The target is a rhodanese domain-containing protein, and the sequence used here may cover just one domain of it. The site combines a helical stretch with neighbouring loops, where exposed phenylalanines and a proline sit among charged side chains.

Target sequence: MADQKQAQKAVKRQAAEGHGGDVTPKEAWRVLSADPAAQLVDVRSAAEWTFVGVPDLGALHKKVQFVEWQRFPGMVRIAEFVDVLIAGLKKAGTIKTAPIFFICRSGHRSASAARALTALGFSATYNIAGGFEGDLDDKRHRAGVSGWKFDGLPWVQS

The starting design was a 68-residue minibinder with three helices and an acidic tail: QALTTREALEQQLAVIRARLAAGTLSPRKRRRYEFFEEKFAAHLAGRIKSVDQEEYDKYAGDDFDDDD

Modelled complex:
């Protein structure tokens, strides 16, 4: 129940086709911190979770929903993505109006995942712009210009 | 049917090994798959917990898309 006033503030977003909009990692963190119903879904591959690291919501007493959108190698779309995610959200007690933030490497897979849930009646789905690792900088390094890591948000490796 | 991370890595490793054995990968894809075969196997065996990030980025590609 803490931060009810903060949770009631509109989500700061950029409009996007087919879902609730693009948000910064810091805005996603604000809503995740303030709204007990808000969930984070990481749609990256198991290789990325293992070797790059994952968001850490432990300070918020929340768990990240980990559901692959595409399976490495070949990055074939996983047909059961929606069923697996819905089951996980139901287990967490999530209603269709809850804010749900999707994160991938740099924002593309997660936008697709957000659209998939929006089509099923979830009214507050958001894509985290820049994703976990962010875009390449001018020296072709990640996490130097955008993303969850660049913003200094909590994450763990292994 | 949710897989654990370990189960997902095991399935992905098996696919990687099958593709390498088939011999149909381009040289670039073969080097990429050999890298991930080595690292998945080492991780599952407990020999490593993570990889050097620069080395990983060399082979990971953008959003893990395969080259055609």
């Amino acid at each position: 129940m803490a931060d009810q006033k903060q949770a009631q503030k509109a989500v700061k977003r950029q409009a996007a086709e087919g879902h609730g909009g693009d948000v910064t990692p810091k805005e996603a963190w604000r809503v995740l911190s303030a709204d007990p119903a808000a969930q984070l879904v990481d749609v990256r591959s198991a290789a990325e979770w293992t070797f790059v690291g994952v968001p850490d919501l432990g300070a918020l007493h929340k768990k990240v929903q980990f559901v692959e959108w595409q399976r490495f190698p070949g990055m074939v779309r996983i047909a059961e993505f929606v069923d697996v995610l819905i089951a996980g959200l139901k287990k967490a007690g999530t209603i269709k109006t809850a804010p749900i933030f999707f994160i991938c490497r740099s924002g593309h897979r997660s936008a697709s995942a957000a659209r998939a849930l929006t089509a099923l009646g979830f009214s507050a789905t958001y894509n985290i712009a820049g994703g976990f690792e962010g875009d390449l900088d001018d020296k072709r390094h990640r996490a130097g210009v955008s993303g969850w890591k660049f913003d200094g948000l909590p994450w763990v490796q292994s | 049917q949710a897989l654990t991370t370990r189960e997902a890595l095991e399935q992905q490793l098996a696919v990687i090994r099958a593709r390498l054995a088939a011999g149909t990968l381009s040289p670039r894809k073969r080097r990429r798959y050999e890298f991930f075969e080595e690292k998945f196997a080492a991780h599952l065996a407990g020999r490593i917990k993570s990889v050097d990030q620069e080395e990983y980025d060399k082979y990971a590609g953008d959003d893990f898309d395969d080259d055609d």

All structures and binding changes described here were computed predictions, and none was measured.

In the starting model, the binder's first two helices lay against two target patches, one formed by A46, A47, T50 and F51, the other by the loop residues F72 and P73. Helix 3 met target F51 and V52, and the tail reached target R105, H108 and R142. Each variant was made from the best design up to that point, called the working design.

## Variant 1: Q12W

In helix 1, binder Q12 hydrogen-bonded to target E68 and rested against F72. Replacing it with tryptophan was a predicted loss for binding. No reliable bound structure emerged, so the new contacts are unknown, though a bulky ring may fit poorly where a slim polar side chain had been. The edit was dropped.

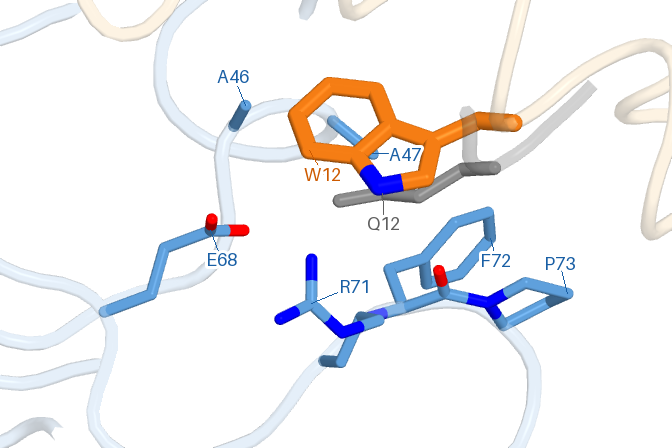
Q12W near target A46, A47, E68 and F72, with the old side chain in gray, the new one in orange and target residues in blue. Only one of the repeated predictions is pictured each time, with dashes for its possible hydrogen bonds; the text counts only contacts that most of the models share.

## Variant 2: D62N and D65E

Two edits changed the tail, where D62 formed a salt bridge with target R142 and D65 grazed M75. They had no net effect on predicted binding and were not kept. N62 had no lasting partner, while E65 brushed target residues including R105, H108 and R109. The salt bridge may have been dispensable, or the glutamate may have compensated.

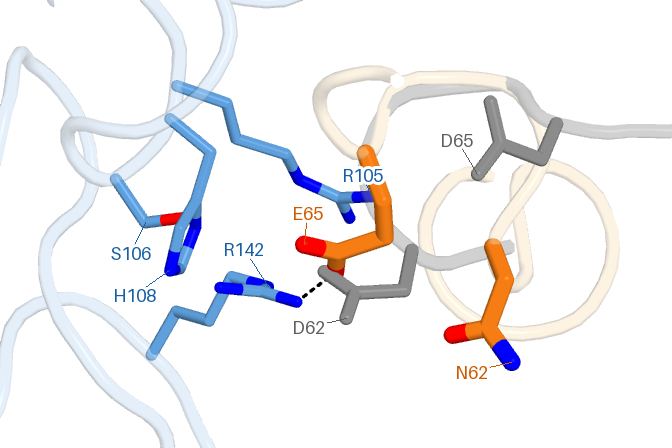
D62N and D65E near target R105, S106, H108 and R142, with the old binder laid onto the new pose.

## Variant 3: Q12E and F40I

Q12E put a charge on the binder residue touching target E68 and F72, while F40I shrank a helix 2 residue that contacted target A47, F51 and F72. Binding was predicted to be far stronger than the starting design's, and this became the working design.

E12 hydrogen-bonded to the backbone of target A46 and A47 and still touched F72. A carboxylate is a good acceptor for backbone NH groups at the start of a helix, which may have outweighed repulsion from nearby target E68. I40 retained only the contact with target F51. Binder K39 also settled against that ring, while D57 lost its salt bridge to target R105. Because the edits came together, neither can take sole credit.

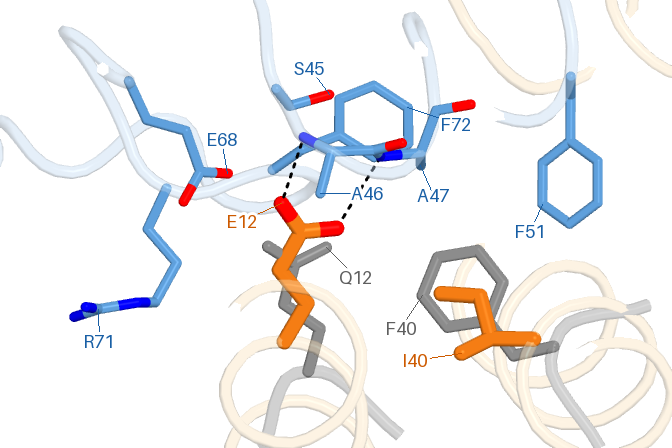
Q12E and F40I near target A46, A47, F51, E68 and F72.

## Variant 4: E54A

E54A trimmed a helix 3 glutamate that had no consistent contact with the target. Predicted affinity was maintained. Alanine likewise stayed off the interface, which probably explains the tolerance, although binder D62 gained a salt bridge to target R140. The working design kept E54.

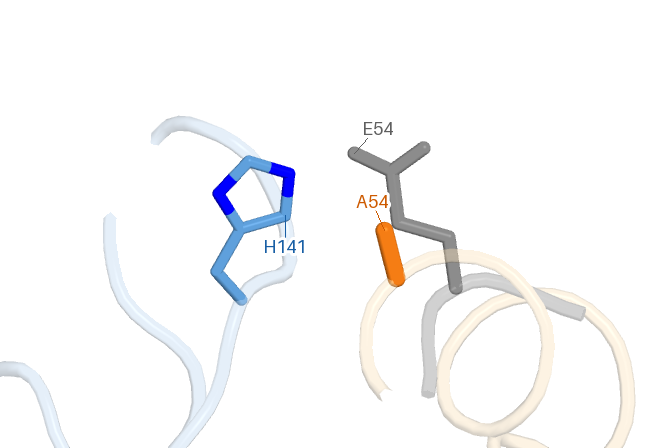
E54A shown with target H141.

## Variant 5: A60E

A60E placed an acid in helix 3, where alanine had only skimmed target R105. The modelled interface bound worse, so A60 stayed. E60 formed a salt bridge with target R105 but also sat near the negative E133, and binder K39 lost contact with target F51. Repulsion and lost packing may have cost more than the new ion pair supplied.

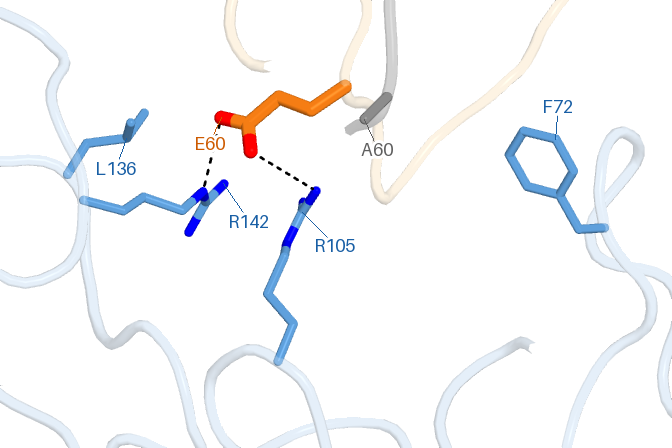
A60E near target F72, R105, L136 and R142.

## Variant 6: Q11M and F36G

Q11M replaced a helix 1 residue hydrogen-bonded to target R71, and F36G removed a helix 2 ring that lay against target F72. The pair was a large predicted loss for binding and was discarded. The binder could not be placed with confidence. Methionine gives up the polar amide, and glycine both removes packing surface and tends to loosen helices, so either edit could have been responsible.

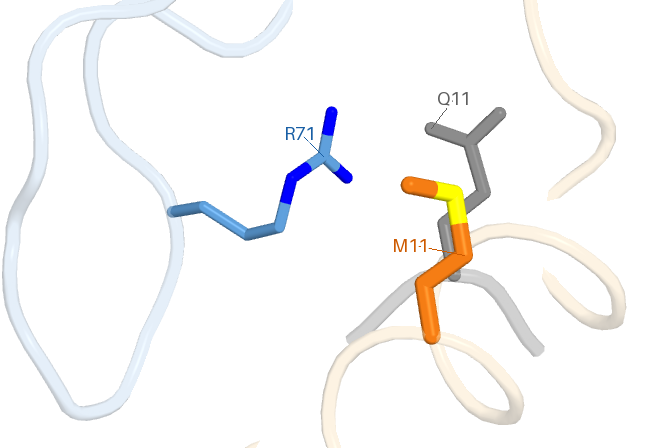
Q11M shown with target R71.

## Variant 7: E12L

The binder was changed by E12L, at the glutamate that bonded to the backbone of target A46 and A47 and touched F72, close to E68. Predicted binding was severely impaired, and E12 was retained.

Leucine lay against target F72 and P73 but could not make the hydrogen bonds, and binder L9 lost contact with target A47. Along with the tryptophan result, this suggests that polar bonding matters more here than hydrophobic surface or relief from a nearby like charge.

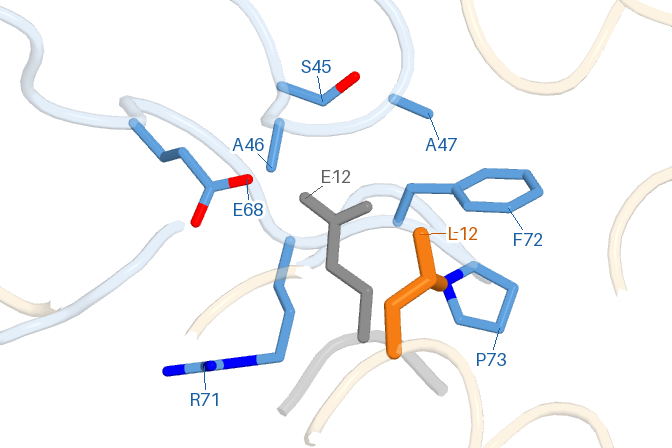
E12L near target A46, A47, E68, F72 and P73.

## Variant 8: Y33S and V51N

Small polar residues replaced binder Y33, which met target P73 from helix 2, and binder V51, which met target F51 from a loop. Expected binding was far weaker than the working design's, and both edits were dropped. Neither new residue held a contact, though binder R19 moved against target P73. Removing packing from both hydrophobic patches probably explains the result, but the share of each edit is unknown.

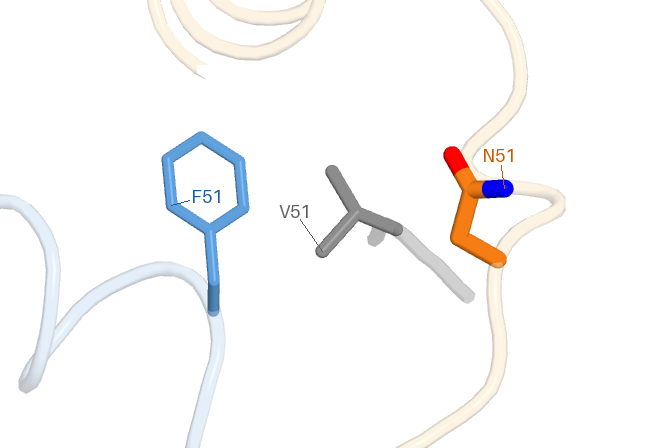
Binder V51N shown with target F51.

## Variant 9: V15L and E38R

V15L lengthened a helix 1 residue in faint contact with target R71, and E38R reversed a helix 2 charge with no regular target partner. Predicted affinity increased, and both edits entered the working design.

L15 nestled against target R71 and P73, while R38 remained off the interface. Binder R19 also gained contact with target P73, and binder S50 bonded to the backbone of target F51. Leucine's extra reach is a plausible explanation, although it was not tested alone.

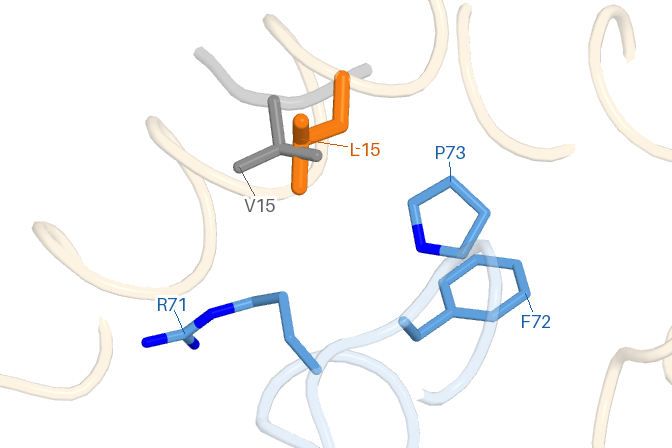
V15L near target R71, F72 and P73.

## Variant 10: I16D

I16D introduced an acid in helix 1, where isoleucine rested on target P73. The interface was predicted to bind worse, and the edit was rejected. D16 still touched the proline, but binder L15 and R19 no longer did, and S50 lost its packing against target Q157. A short, charged side chain probably unsettled this largely nonpolar cluster.

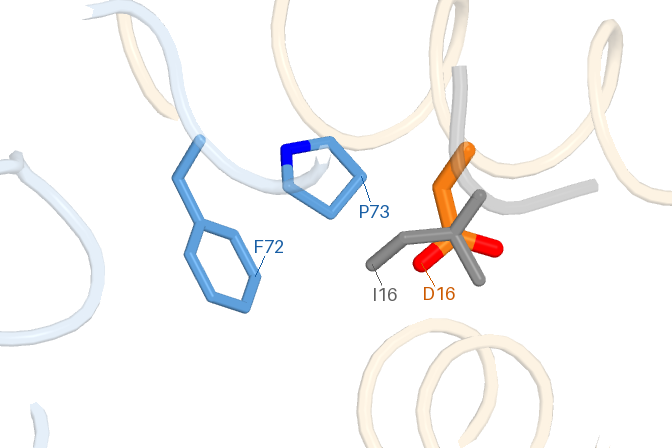
I16D near target F72 and P73.

## Variant 11: I16R and K49R

Arginines replaced binder I16, beside target P73, and the loop residue K49, which grazed target T50, F51 and S158. This was a large loss for computed binding, and neither edit was kept.

R49 made the same light contacts as lysine. R16 lay against target F72, binder F36 lost its hold on that ring, and E12 lost its bonds to the target backbone. With both charges faring poorly, position 16 appears to prefer a hydrophobic residue, though K49R may have contributed.

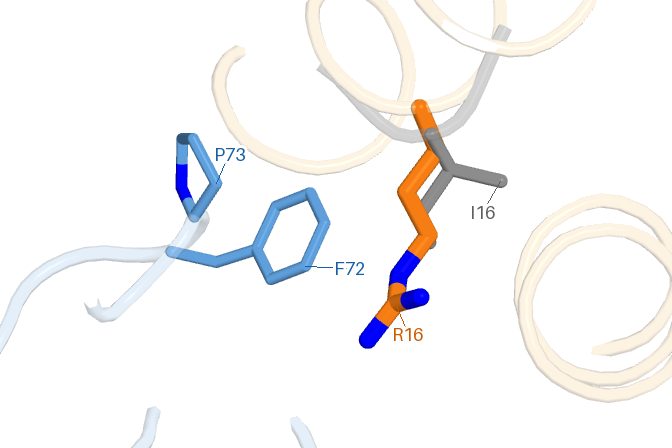
I16R near target F72 and P73.

## Variant 12: H43Y and G61A

H43Y enlarged a helix 2 ring lying against target T50 and F51, and G61A altered a tail residue whose backbone bonded to target R105. No net change in binding was predicted, so the working design stood.

Y43 kept the same partners, suggesting that either ring can serve. The tail rearranged, with backbone bonds from A61 to target R142 and from A60 to R105, plus a salt bridge from D62 to R140. Binder S50 lost its contacts with target F51 and Q157, perhaps offsetting any gain.

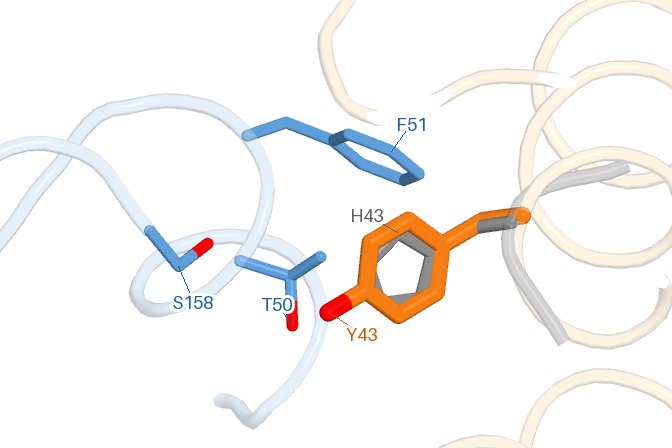
H43Y near target T50, F51 and S158.

## Variant 13: K39Y and H43M

Both edits fell in helix 2, where K39 touched target F51 and H43 touched T50 and F51. Binding was expected to be far weaker than the working design's, and the pair was discarded. There was no trustworthy bound structure to explain why. Crowding by tyrosine and loss of the ring at position 43 are both possibilities.

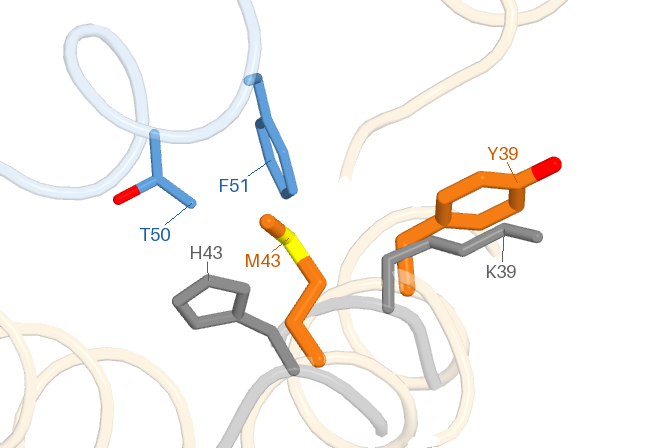
K39Y and H43M near target T50 and F51.

## Variant 14: K39A and F64Y

K39A shortened the lysine beside target F51, while F64Y added a hydroxyl to a tail ring set among target E48, F72 and M75. Computed affinity held about level, and the edits were not adopted.

A39 still touched target F51, and Y64 kept its neighbours while hydrogen-bonding to target S45. Binder Q53 and D63 also gained hydrogen bonds, but E12 lost its bond to target A47. These changes may have balanced out.

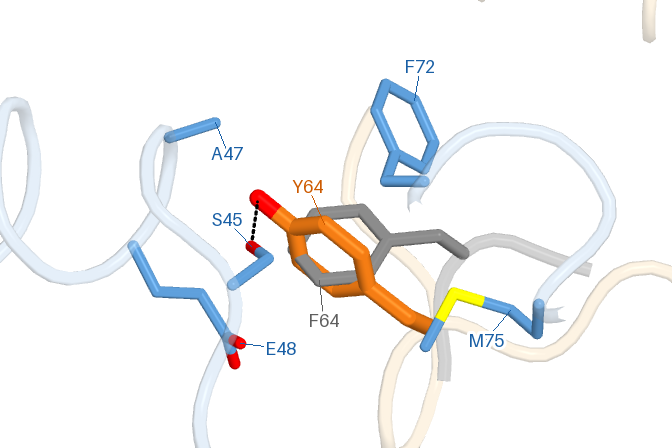
F64Y near target S45, E48, F72 and M75.

## Variant 15: D63L

D63L put a hydrophobic residue in the tail, where aspartate had only brushed target M75. The modelled interface bound better, and the edit joined the working design. L63 settled against target F72, and binder Q53 gained a hydrogen bond to the backbone of target F51. Leucine probably helped by covering aromatic surface that an aspartate, which prefers water, is poorly suited to bury.

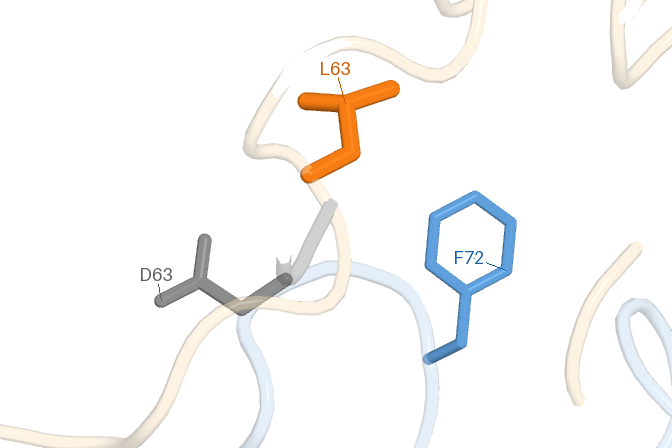
D63L beside target F72, with the old binder laid onto the new pose.

## Variant 16: R38E

R38E restored the original helix 2 glutamate in place of an arginine with no stable target contact. It was predicted to be binding-neutral, and R38 stayed. E38 also found no partner, although binder S50 lost a hydrogen bond to target Q157. This indifference to charge points to V15L as the likely source of the gain in variant 9.

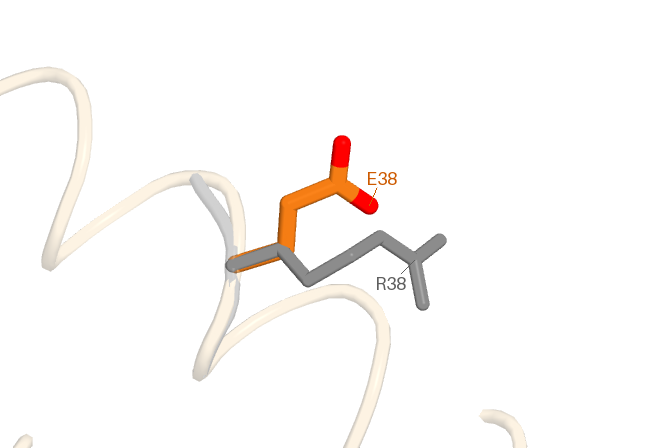
R38E, with no target residue close enough to be drawn.

## Variant 17: Q53M

Q53M changed the helix 3 glutamine that bonded to the backbone of target F51. It had no net effect on modelled binding and was not carried forward. M53 leaned on target V52 instead, and binder S50 lost contact with target Q157. New nonpolar packing may have roughly repaid what was lost.

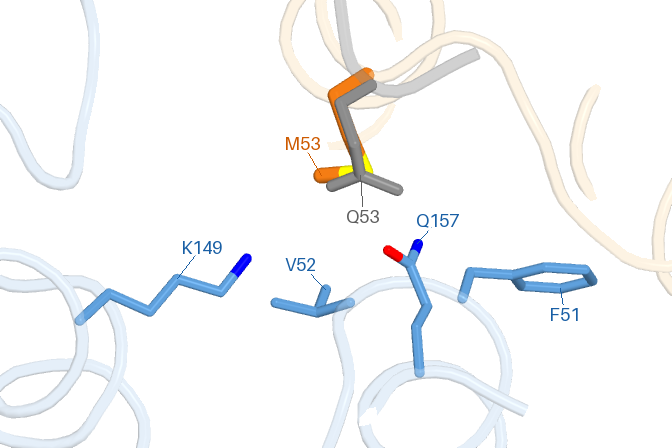
Q53M near target F51, V52, K149 and Q157.

## Variant 18: Q1V and D57R

Q1V changed the binder's first residue, which grazed target V84, and D57R reversed a helix 3 charge close to target E133. Predicted affinity was essentially unchanged, and neither edit was kept. V1 still only grazed its neighbour, and R57 formed no lasting contact. The like-charge pairing it removed may have carried little penalty.

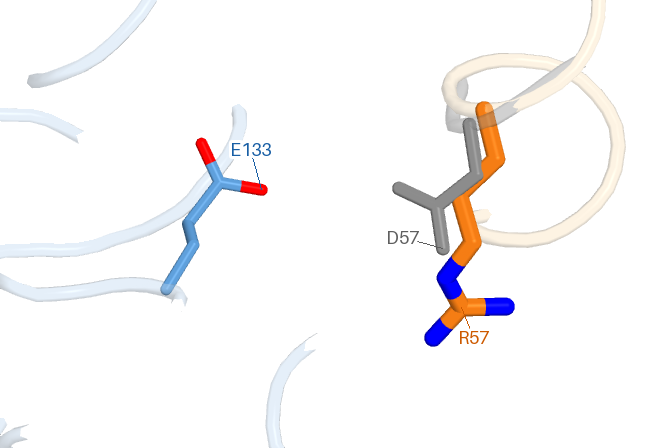
D57R shown with target E133.

## The final design

The best design overall was variant 15, carrying Q12E, V15L, E38R, F40I and D63L. Its interface was modelled with confidence, and it was predicted to bind far better than the start.

Final sequence: QALTTREALEQELALIRARLAAGTLSPRKRRRYEFFERKIAAHLAGRIKSVDQEEYDKYAGDLFDDDD

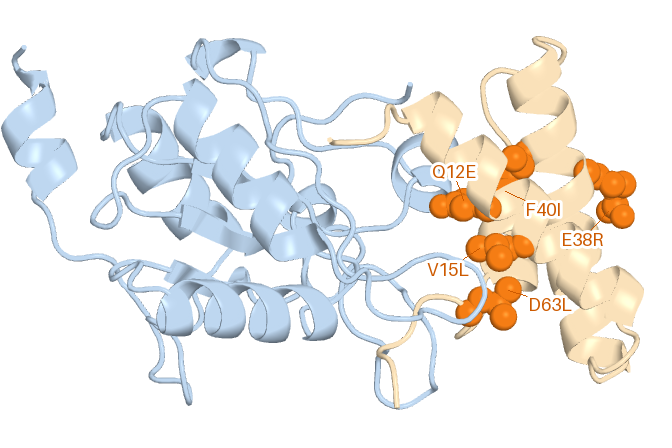
The final complex, with the target in pale blue, the binder in pale orange and side chains that differ from the start as orange spheres.

## What this target wants

The predictions favor hydrophobic coverage of two patches, together with a polar anchor. That anchor is a glutamate at binder position 12, accepting hydrogen bonds from the backbone of target A46 and A47. Around target F72 and P73, they favor aliphatic side chains at binder positions 15, 16 and 63, alongside rings at 33, 36 and 64. Around target T50 and F51, binder L9, I40, H43, V51 and Y56 supply aliphatic and aromatic packing, although several of these were edited only in pairs or never.

The changes to avoid are leucine or tryptophan at binder position 12, a charge at 16 and glutamate at 60. Paired edits that stripped packing side chains from either patch also fared badly, as did K39Y with H43M. Binder positions 38, 53, 54 and 57 tolerated the substitutions tried, and extra salt bridges did not reliably help. With the anchor intact, the predictions favor extending nonpolar contact around the target's F72 and P73 loop.